# A nanobody against a staphylococcal sigma factor

The surface covered by this nanobody was a mostly helical patch on a sigma-70 family RNA polymerase sigma factor from Staphylococcus. Leucine, valine and isoleucine side chains gave it a hydrophobic centre, bordered by asparagines and charged residues. All structures and binding effects described here were predicted by computer, and none was measured in an experiment.

Target sequence: MRYDKATVKEFILNYHKTINSSDAYNEDIDIDDFFNVNDQAETHDIDNNIEESIFYNELEAVVERVATEKEHNLFLLLCNGVSFEKAGSIFGVKEARAKQMLNKLLDKLELV

Starting nanobody sequence: EVQLVESGGGLVQAGGSLRLSCVASGITIENSLLAWYRQPPGNERDWVATILRRLKLDADSVKGRFTVSRDNAKNTLYLQMNSLEPEDTATYYCWDPNNKIWGQGTLVTVSS

Co-folded model of the target and the binder:
Amino acid sequence: MRYDKATVKEFILNYHKTINSSDAYNEDIDIDDFFNVNDQAETHDIDNNIEESIFYNELEAVVERVATEKEHNLFLLLCNGVSFEKAGSIFGVKEARAKQMLNKLLDKLELV
Amino acid sequence: EVQLVESGGGLVQAGGSLRLSCVASGITIENSLLAWYRQPPGNERDWVATILRRLKLDADSVKGRFTVSRDNAKNTLYLQMNSLEPEDTATYYCWDPNNKIWGQGTLVTVSS
């Protein structure tokens, strides 16, 4: 299964932790930052963030094609660390409905 | 205490532009989740746009016409509204889902 529901759900709900831990590499690549080397942290962090970023871009492209507007926006908010309750309040739905919306999106992704 | 104060509303002809401001106090908007809503006369509040760091979302009904932005130095959220239509007539509110605070609103009237 290309997009296993449990795996994709875990990725969506935890992706924001990757963004925060590697802001220098994800948002701006400065020549000075590129040449600043730290033996212990740099190699492992760079490899993990690159792989997660590639998967995110592939997943987001599929979400954009198969999701409704609200499902796509919910995906983006969750990947940025917004809780179900707050994401739901933005779209005028309760937390439980927001969770149902994600589950419906995961069903669509599993069929891709 | 968190406060949000909207301004910039008024009467404008169809096809015109307005920029709304939402000045925040008691929070720093730089990393805040904030949203614009509108309430057309006799209708419920509708989501218009959301901003969180670099993430900007907008409703399909305003896509390509409205742009959300912020000025961190002025602690101010903006809504740039272009190509206005009579259906855009509403009271516009900013919303802070973290603190559950609404502004008092600013009225936009678009005449044909």

Residues are numbered sequentially along each chain, not by an antibody numbering scheme. In the starting model, the binder's CDR1 laid Leu33 against target Val82 and Ile90. CDR2 covered target Leu76 and Leu77 with Leu55 and Leu57, and CDR3 reached target Lys86 through Asn98. From the framework, Tyr37 hydrogen-bonded to the backbone of target Ile90, Trp47 packed on target Asn73 and Ile90, and Asp60 lay against target Glu69.

Each step made one or more substitutions in the baseline, the best design up to that point, and was compared with it.

## CDR1, CDR2 and the surface around target Ile90

Step 1, Arg53→Asn in CDR2, was predicted to leave binding about the same. The arginine had hydrogen-bonded to target Asn20, whereas the shorter asparagine found no steady partner. That bond apparently contributed little, as is common where water can replace a polar partner. The baseline kept its arginine.

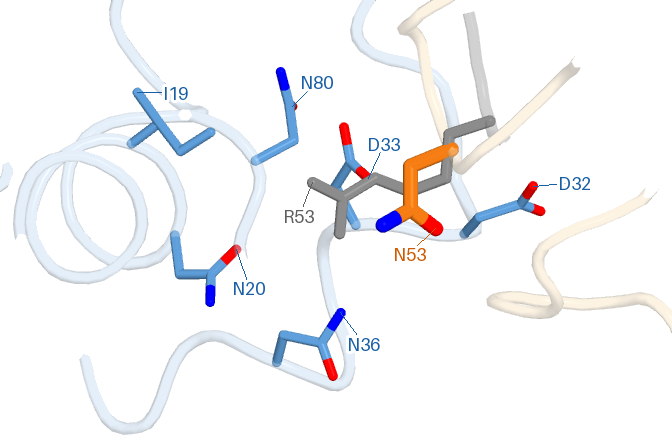
Arg53→Asn near target Ile19 and Asn20, with the old side chain in gray, the new one in orange and target residues in blue. Here and below, any dashes link polar atoms that lie close in one sampled model; the text follows the consensus of the predictions, so the two can differ.

Step 2 combined Leu33→Trp in CDR1 with Leu52→Tyr in CDR2 and was predicted to weaken binding greatly. Leu33 had sat on target Val82 and Ile90, while Leu52 only grazed target Asn80 and Val82. The variant could not be placed reliably on the target and was dropped. Crowding was plausible, but could not be assigned to either ring from this step.

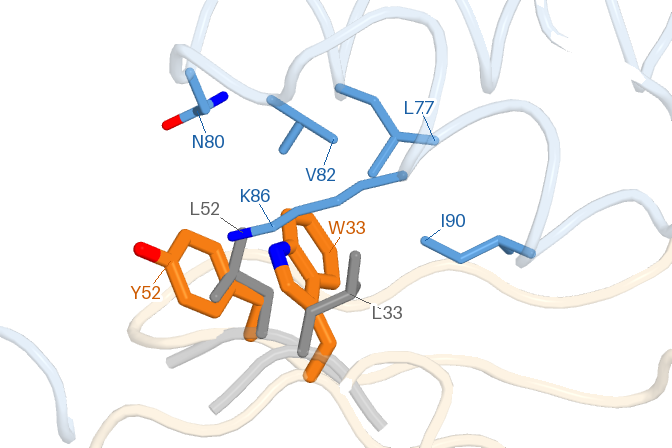
Leu33→Trp and Leu52→Tyr beside target Asn80, Val82 and Ile90.

In step 3, Leu33→Ala and the CDR3 substitution Lys100→Ser also brought a large predicted weakening, with no dependable model of the complex. Alanine would offer much less hydrophobic surface to target Val82 and Ile90. Lys100 had only brushed target Glu85, so position 33 was the likelier cause, though it was not isolated. Both substitutions were discarded.

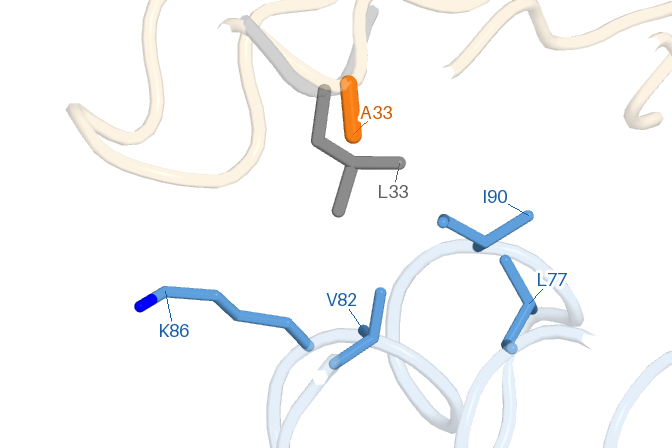
Leu33→Ala near target Val82 and Ile90, with the variant laid onto the earlier design's pose.

Step 4 made Thr50→Ser and Arg54→Ile in CDR2, and predicted binding became far weaker. Thr50 had lightly touched target Leu77 and Ile90, and serine kept only the touch on Ile90. Position 54 had no steady contact before or after. Binder Arg53 lost its bond to target Asn20, but step 1 had tolerated that. These small changes did not explain so large a loss, and the baseline stood.

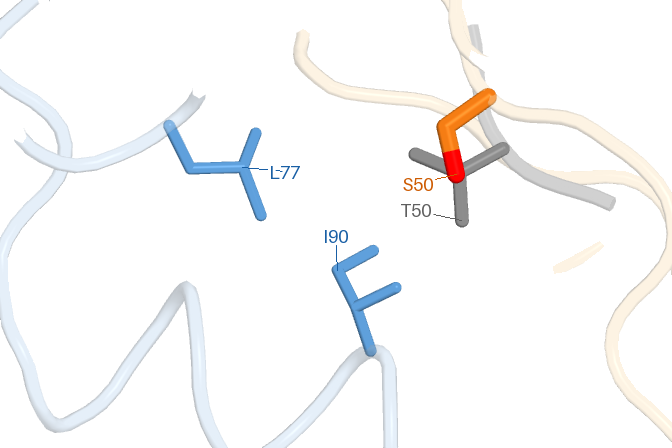
Thr50→Ser beside target Leu77 and Ile90.

## The target's leucine pair and its surroundings

Step 5 paired Leu55→Tyr in CDR2 with Asn98→Gly in CDR3 and was predicted to weaken binding sharply. Leu55 had nestled against target Leu76, Leu77 and Asn80, while Asn98 had packed on and hydrogen-bonded to target Lys86. A rigid ring might have fitted the first site poorly, and glycine had no side chain for the second. The variant's position on the target was uncertain, and it was set aside.

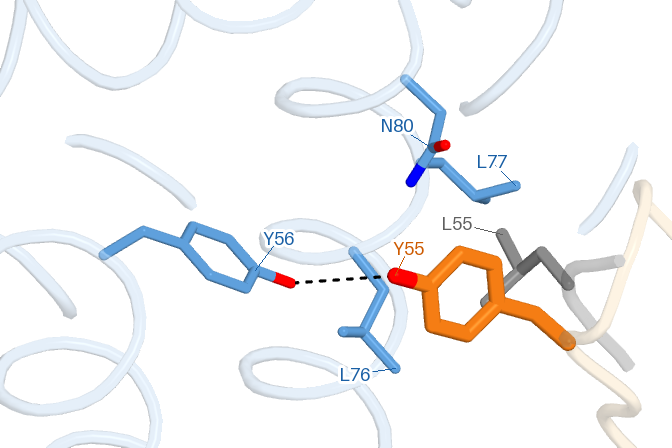
Leu55→Tyr beside target Leu76, Leu77 and Asn80.

Step 6 introduced Thr50→Met, Arg54→Met and Ala59→Leu, all in CDR2. Binding was predicted to be much weaker. Thr50 had skimmed target Leu77 and Ile90, Ala59 had skimmed target Glu69, and Arg54 had no steady partner. With no trustworthy complex to inspect, the contacts left the loss unexplained. Simply adding hydrophobic side chains had not helped, and none was kept.

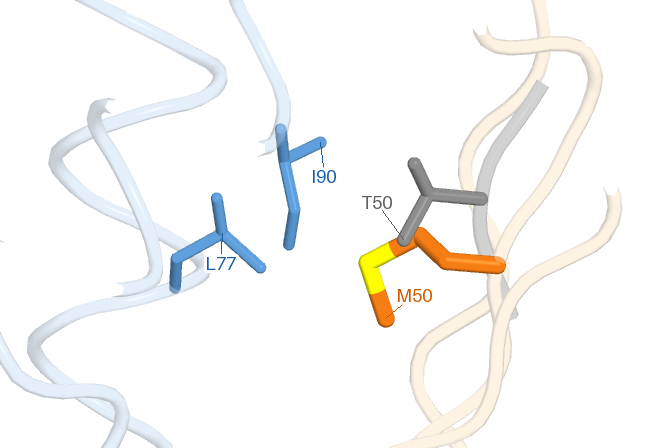
Thr50→Met beside target Leu77 and Ile90.

Together, Arg54→Gln, Leu55→Tyr and Leu57→Ala were predicted to weaken binding severely in step 7. Arg54 had no lasting contact to lose, but both leucines had covered target Leu76 and Leu77, with Leu57 also reaching target Asn73. Altering both may have disrupted that hydrophobic cover, although the model was too uncertain to show it. The baseline was retained.

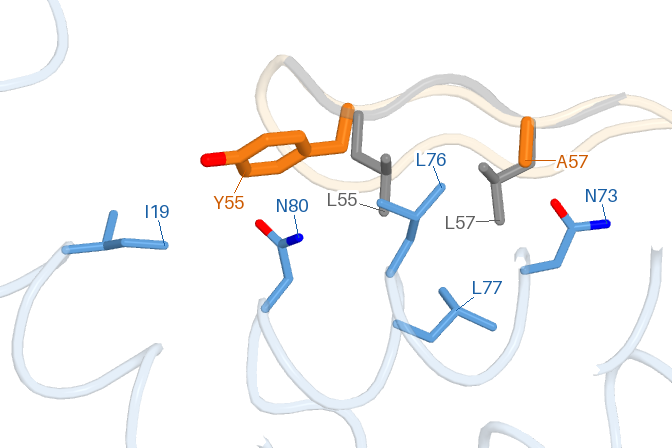
Leu55→Tyr and Leu57→Ala near target Asn73, Leu76 and Leu77, with the variant laid onto the earlier design's pose.

Step 8 changed all three CDRs, through Leu33→Lys, Asp58→Ser and Pro97→Leu, and predicted binding weakened steeply. Asp58 had made only glancing contact with target Glu69, as had Pro97 with target Ser89 and Ile90. Lysine would bring a positive charge to hydrophobic target Val82 and Ile90, near the like-charged target Lys86. This was a plausible cause, but no reliable complex emerged and the variant was dropped.

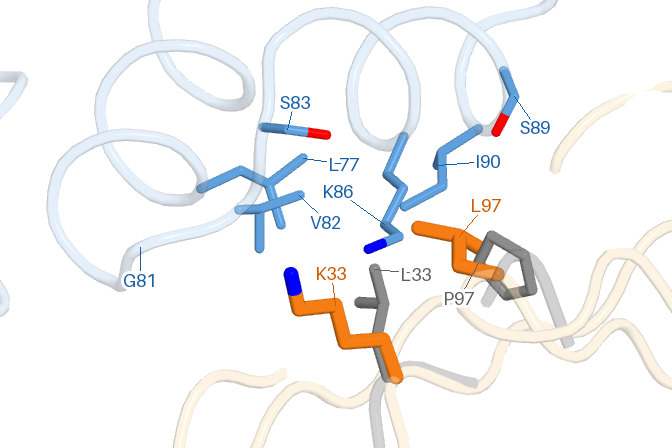
Leu33→Lys and Pro97→Leu near target Val82, Lys86, Ser89 and Ile90, with the variant laid onto the earlier design's pose.

## The rim from target Asn80 to Ser89

Step 9, Leu52→Phe alone, was predicted to strengthen binding. Where leucine had only grazed target Asn80 and Val82, the broader ring packed against both, and binder Leu33 gained contact with target Lys86. Phenylalanine seemed to occupy room that leucine had left unused. It entered the baseline.

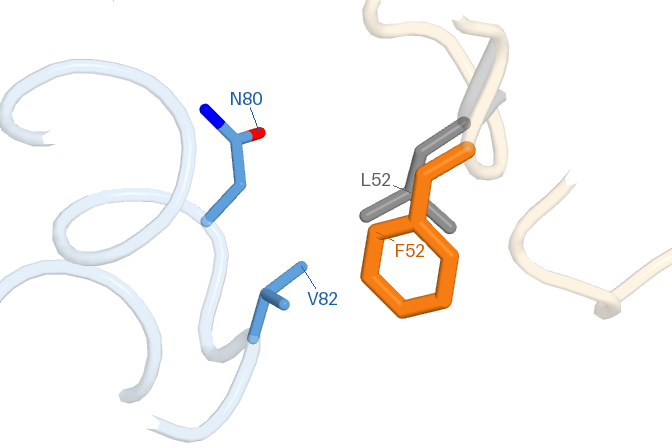
Leu52→Phe beside target Asn80 and Val82.

Step 10 joined Ala35→Val in CDR1 with Pro97→Asn and Asn98→Asp in CDR3, and the set was predicted to strengthen binding further. Valine packed on target Ile90, which alanine had scarcely reached. Asn97 replaced the proline's faint contacts with a hydrogen bond to target Ser89. Asp98 formed a salt bridge with target Lys86 in place of the earlier hydrogen bond and packing. Each side chain suited its partner chemically, but their shares of the gain could not be separated. All three were carried forward.

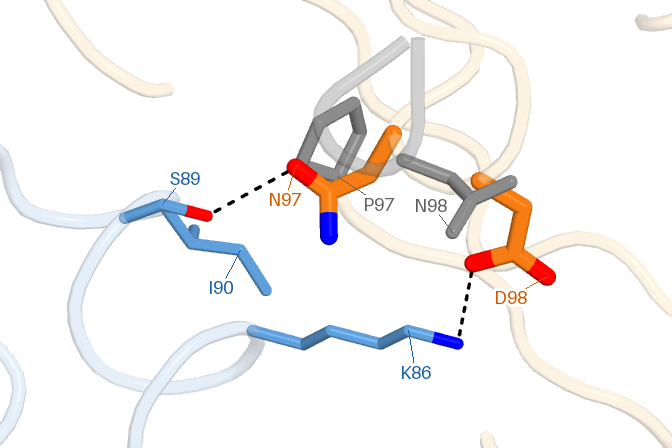
Pro97→Asn and Asn98→Asp beside target Lys86, Ser89 and Ile90.

## The hydrophobic centre and its edges

In step 11, Leu57→Phe with Asn97→Tyr was predicted to weaken binding substantially. Phe57 kept contact with target Asn73 and Leu77 but lost target Leu76. Tyr97 packed on target Lys86 and Ser89, giving up the hydrogen bond to the serine. Binder Val35 also came away from target Ile90, suggesting that one or both rings had shifted the fit. Neither was kept.

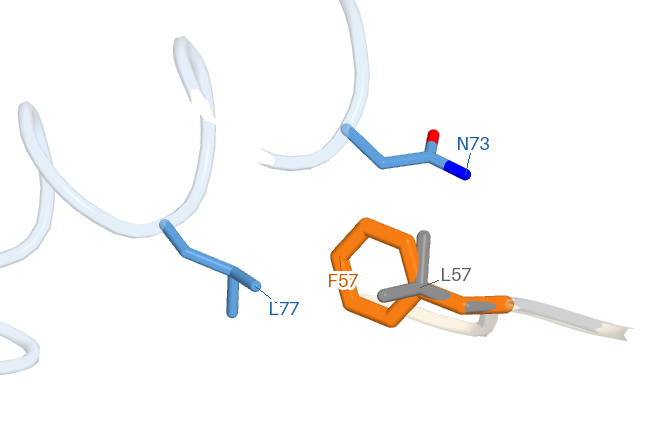
Leu57→Phe beside target Asn73 and Leu77, with the old binder laid onto the new pose.

Step 12 made only Leu33→Phe, and the predicted weakening was large. Leucine had been packing on target Lys86 and Ile90. The ring kept Ile90 but traded Lys86 for target Leu77 and Val82, while binder Val35 again lost its packing on Ile90. The new hydrophobic contacts apparently came at the expense of the surrounding fit. Leu33 stayed, and the losses with tryptophan, alanine and lysine were also consistent with a site suited to a medium-sized aliphatic side chain.

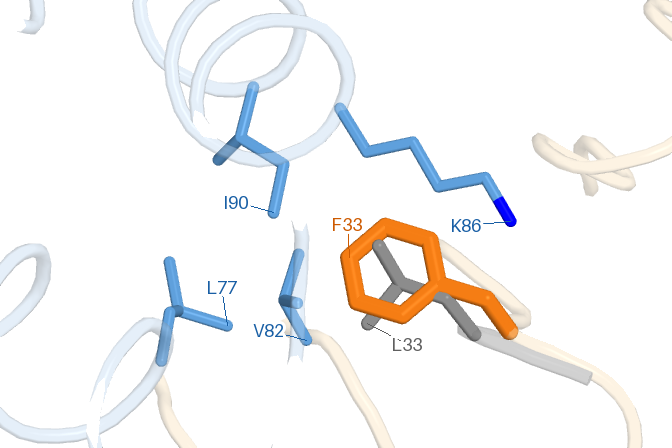
Leu33→Phe among target Leu77, Val82, Lys86 and Ile90.

Step 13 combined Phe52→Leu, Arg54→Glu and Lys100→Asn, with little predicted change in binding. Position 52 returned to grazing target Asn80 and Val82, and the faint contacts of Arg54 with target Ile19 and Lys100 with target Glu85 disappeared. Binder Leu33 left target Lys86, but binder Asn97 now packed there and binder Trp95 packed on target Ile90. These gains may have offset the missing ring. The baseline did not change.

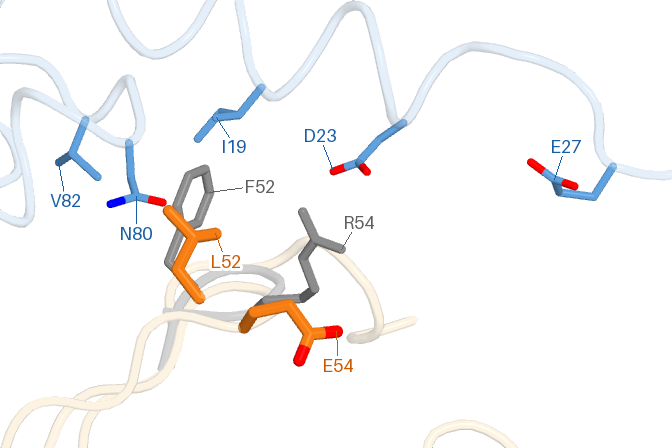
Phe52→Leu and Arg54→Glu near target Ile19, Asp23, Asn80 and Val82.

## CDR2 along target Asn73 to Val82

On its own, Leu55→Ser was predicted to weaken binding drastically in step 14. The binder no longer settled convincingly on the target. A small polar serine presumably could not replace leucine's packing on target Leu76, Leu77 and Asn80. Both variants with tyrosine here had also fared badly, albeit alongside other substitutions, so shape may have mattered as well as hydrophobicity. Leu55 remained.

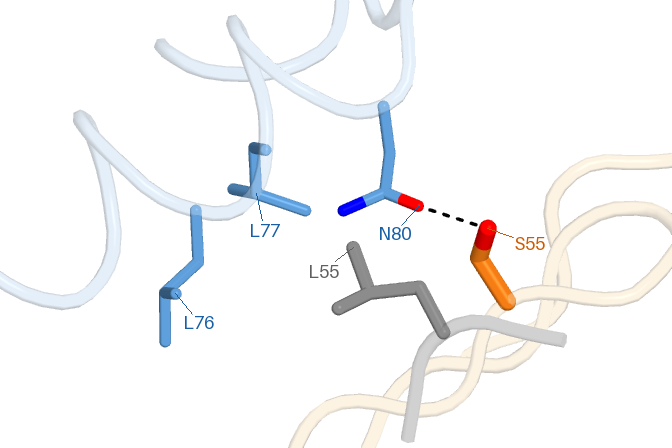
Leu55→Ser beside target Leu76, Leu77 and Asn80.

Predicted binding was essentially unchanged by step 15, Phe52→Tyr with Asp98→Thr. Tyrosine preserved the packing on target Asn80 and Val82, which pointed to Trp33 as the likelier problem in step 2. Threonine gave up the salt bridge and hardly met target Lys86, which binder Leu33 also left. The salt bridge therefore seemed dispensable in this setting. The baseline kept Phe52 and Asp98.

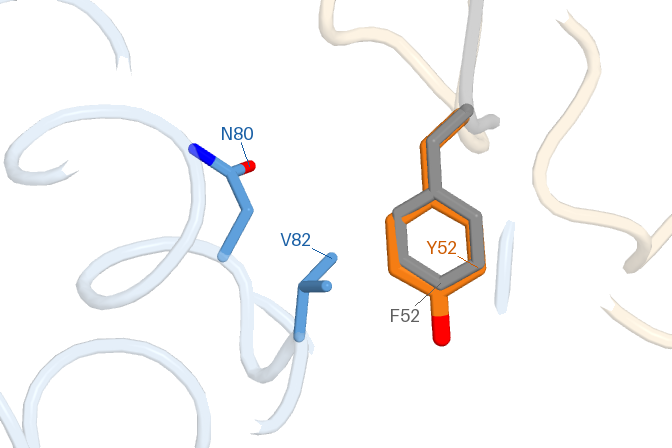
Phe52→Tyr beside target Asn80 and Val82.

Step 16 paired Thr50→Tyr with Leu57→Pro and was predicted to strengthen binding. Unlike the threonine, which had scarcely reached the target, Tyr50 packed on target Asn73, Leu77 and Ile90 and hydrogen-bonded to Asn73. Proline surrendered the leucine's packing and only brushed target Asn73. Elsewhere, binder Trp47 gained packing on target Glu69, and binder Asn97 bonded to the backbone of target Lys86.

Tyrosine offered both a broad ring and a hydroxyl, a combination that serine and methionine lacked. It may have taken over the work of Leu57 while proline made room, though neither was tested alone. Both joined the baseline.

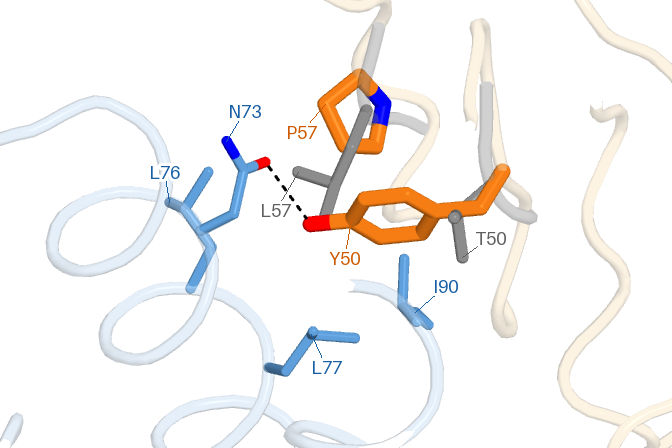
Thr50→Tyr and Leu57→Pro beside target Asn73, Leu76, Leu77 and Ile90, with the old binder laid onto the new pose.

## The whole binding surface

The best design carried Ala35→Val, Thr50→Tyr, Leu52→Phe, Leu57→Pro, Pro97→Asn and Asn98→Asp. It was predicted to bind far more strongly than the starting nanobody, and its interface was modelled with confidence.

Final nanobody sequence: EVQLVESGGGLVQAGGSLRLSCVASGITIENSLLVWYRQPPGNERDWVAYIFRRLKPDADSVKGRFTVSRDNAKNTLYLQMNSLEPEDTATYYCWDNDNKIWGQGTLVTVSS

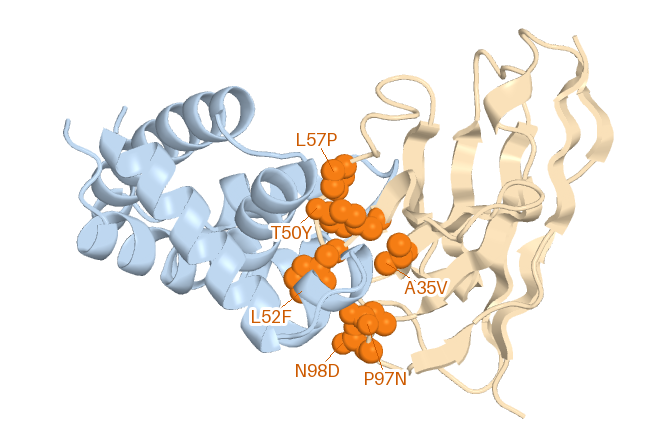
The whole final complex, with the target in pale blue, the binder in pale orange and the side chains that differ from the start as orange spheres.

The predictions favored close hydrophobic cover of target Leu76, Leu77, Val82 and Ile90. Leucines at binder positions 33 and 55 had the clearest support, since a single substitution at either was very costly. Position 52 suited an aromatic ring, though leucine was tolerated in one combination. Val35 and the pairing of Tyr50 with Pro57 were favored as parts of larger changes. Framework Tyr37, Trp47 and Asp60 also carried contacts but were never varied, so the effect of the like charges on Asp60 and target Glu69 remained unknown.

At the rim, the models favored a binder with polar side chains: Asn97 for target Ser89 and Lys86, and Asp98 for Lys86, although threonine was tolerated at 98 alongside Tyr52. Binder Arg54 and Lys100 ended in salt bridges with target Asp23 and Glu85, but both had earlier been replaced together without a net predicted cost.

The predictions argued against a bulky ring at binder position 33, a small polar residue at 55, and combinations that pulled Val35 off target Ile90. Less directly, they disfavored shrinking or charging position 33 and putting tyrosine at 55. They favored added bulk mainly where a side chain had only just reached the target, and only when the new shape and chemistry matched the surface beneath it.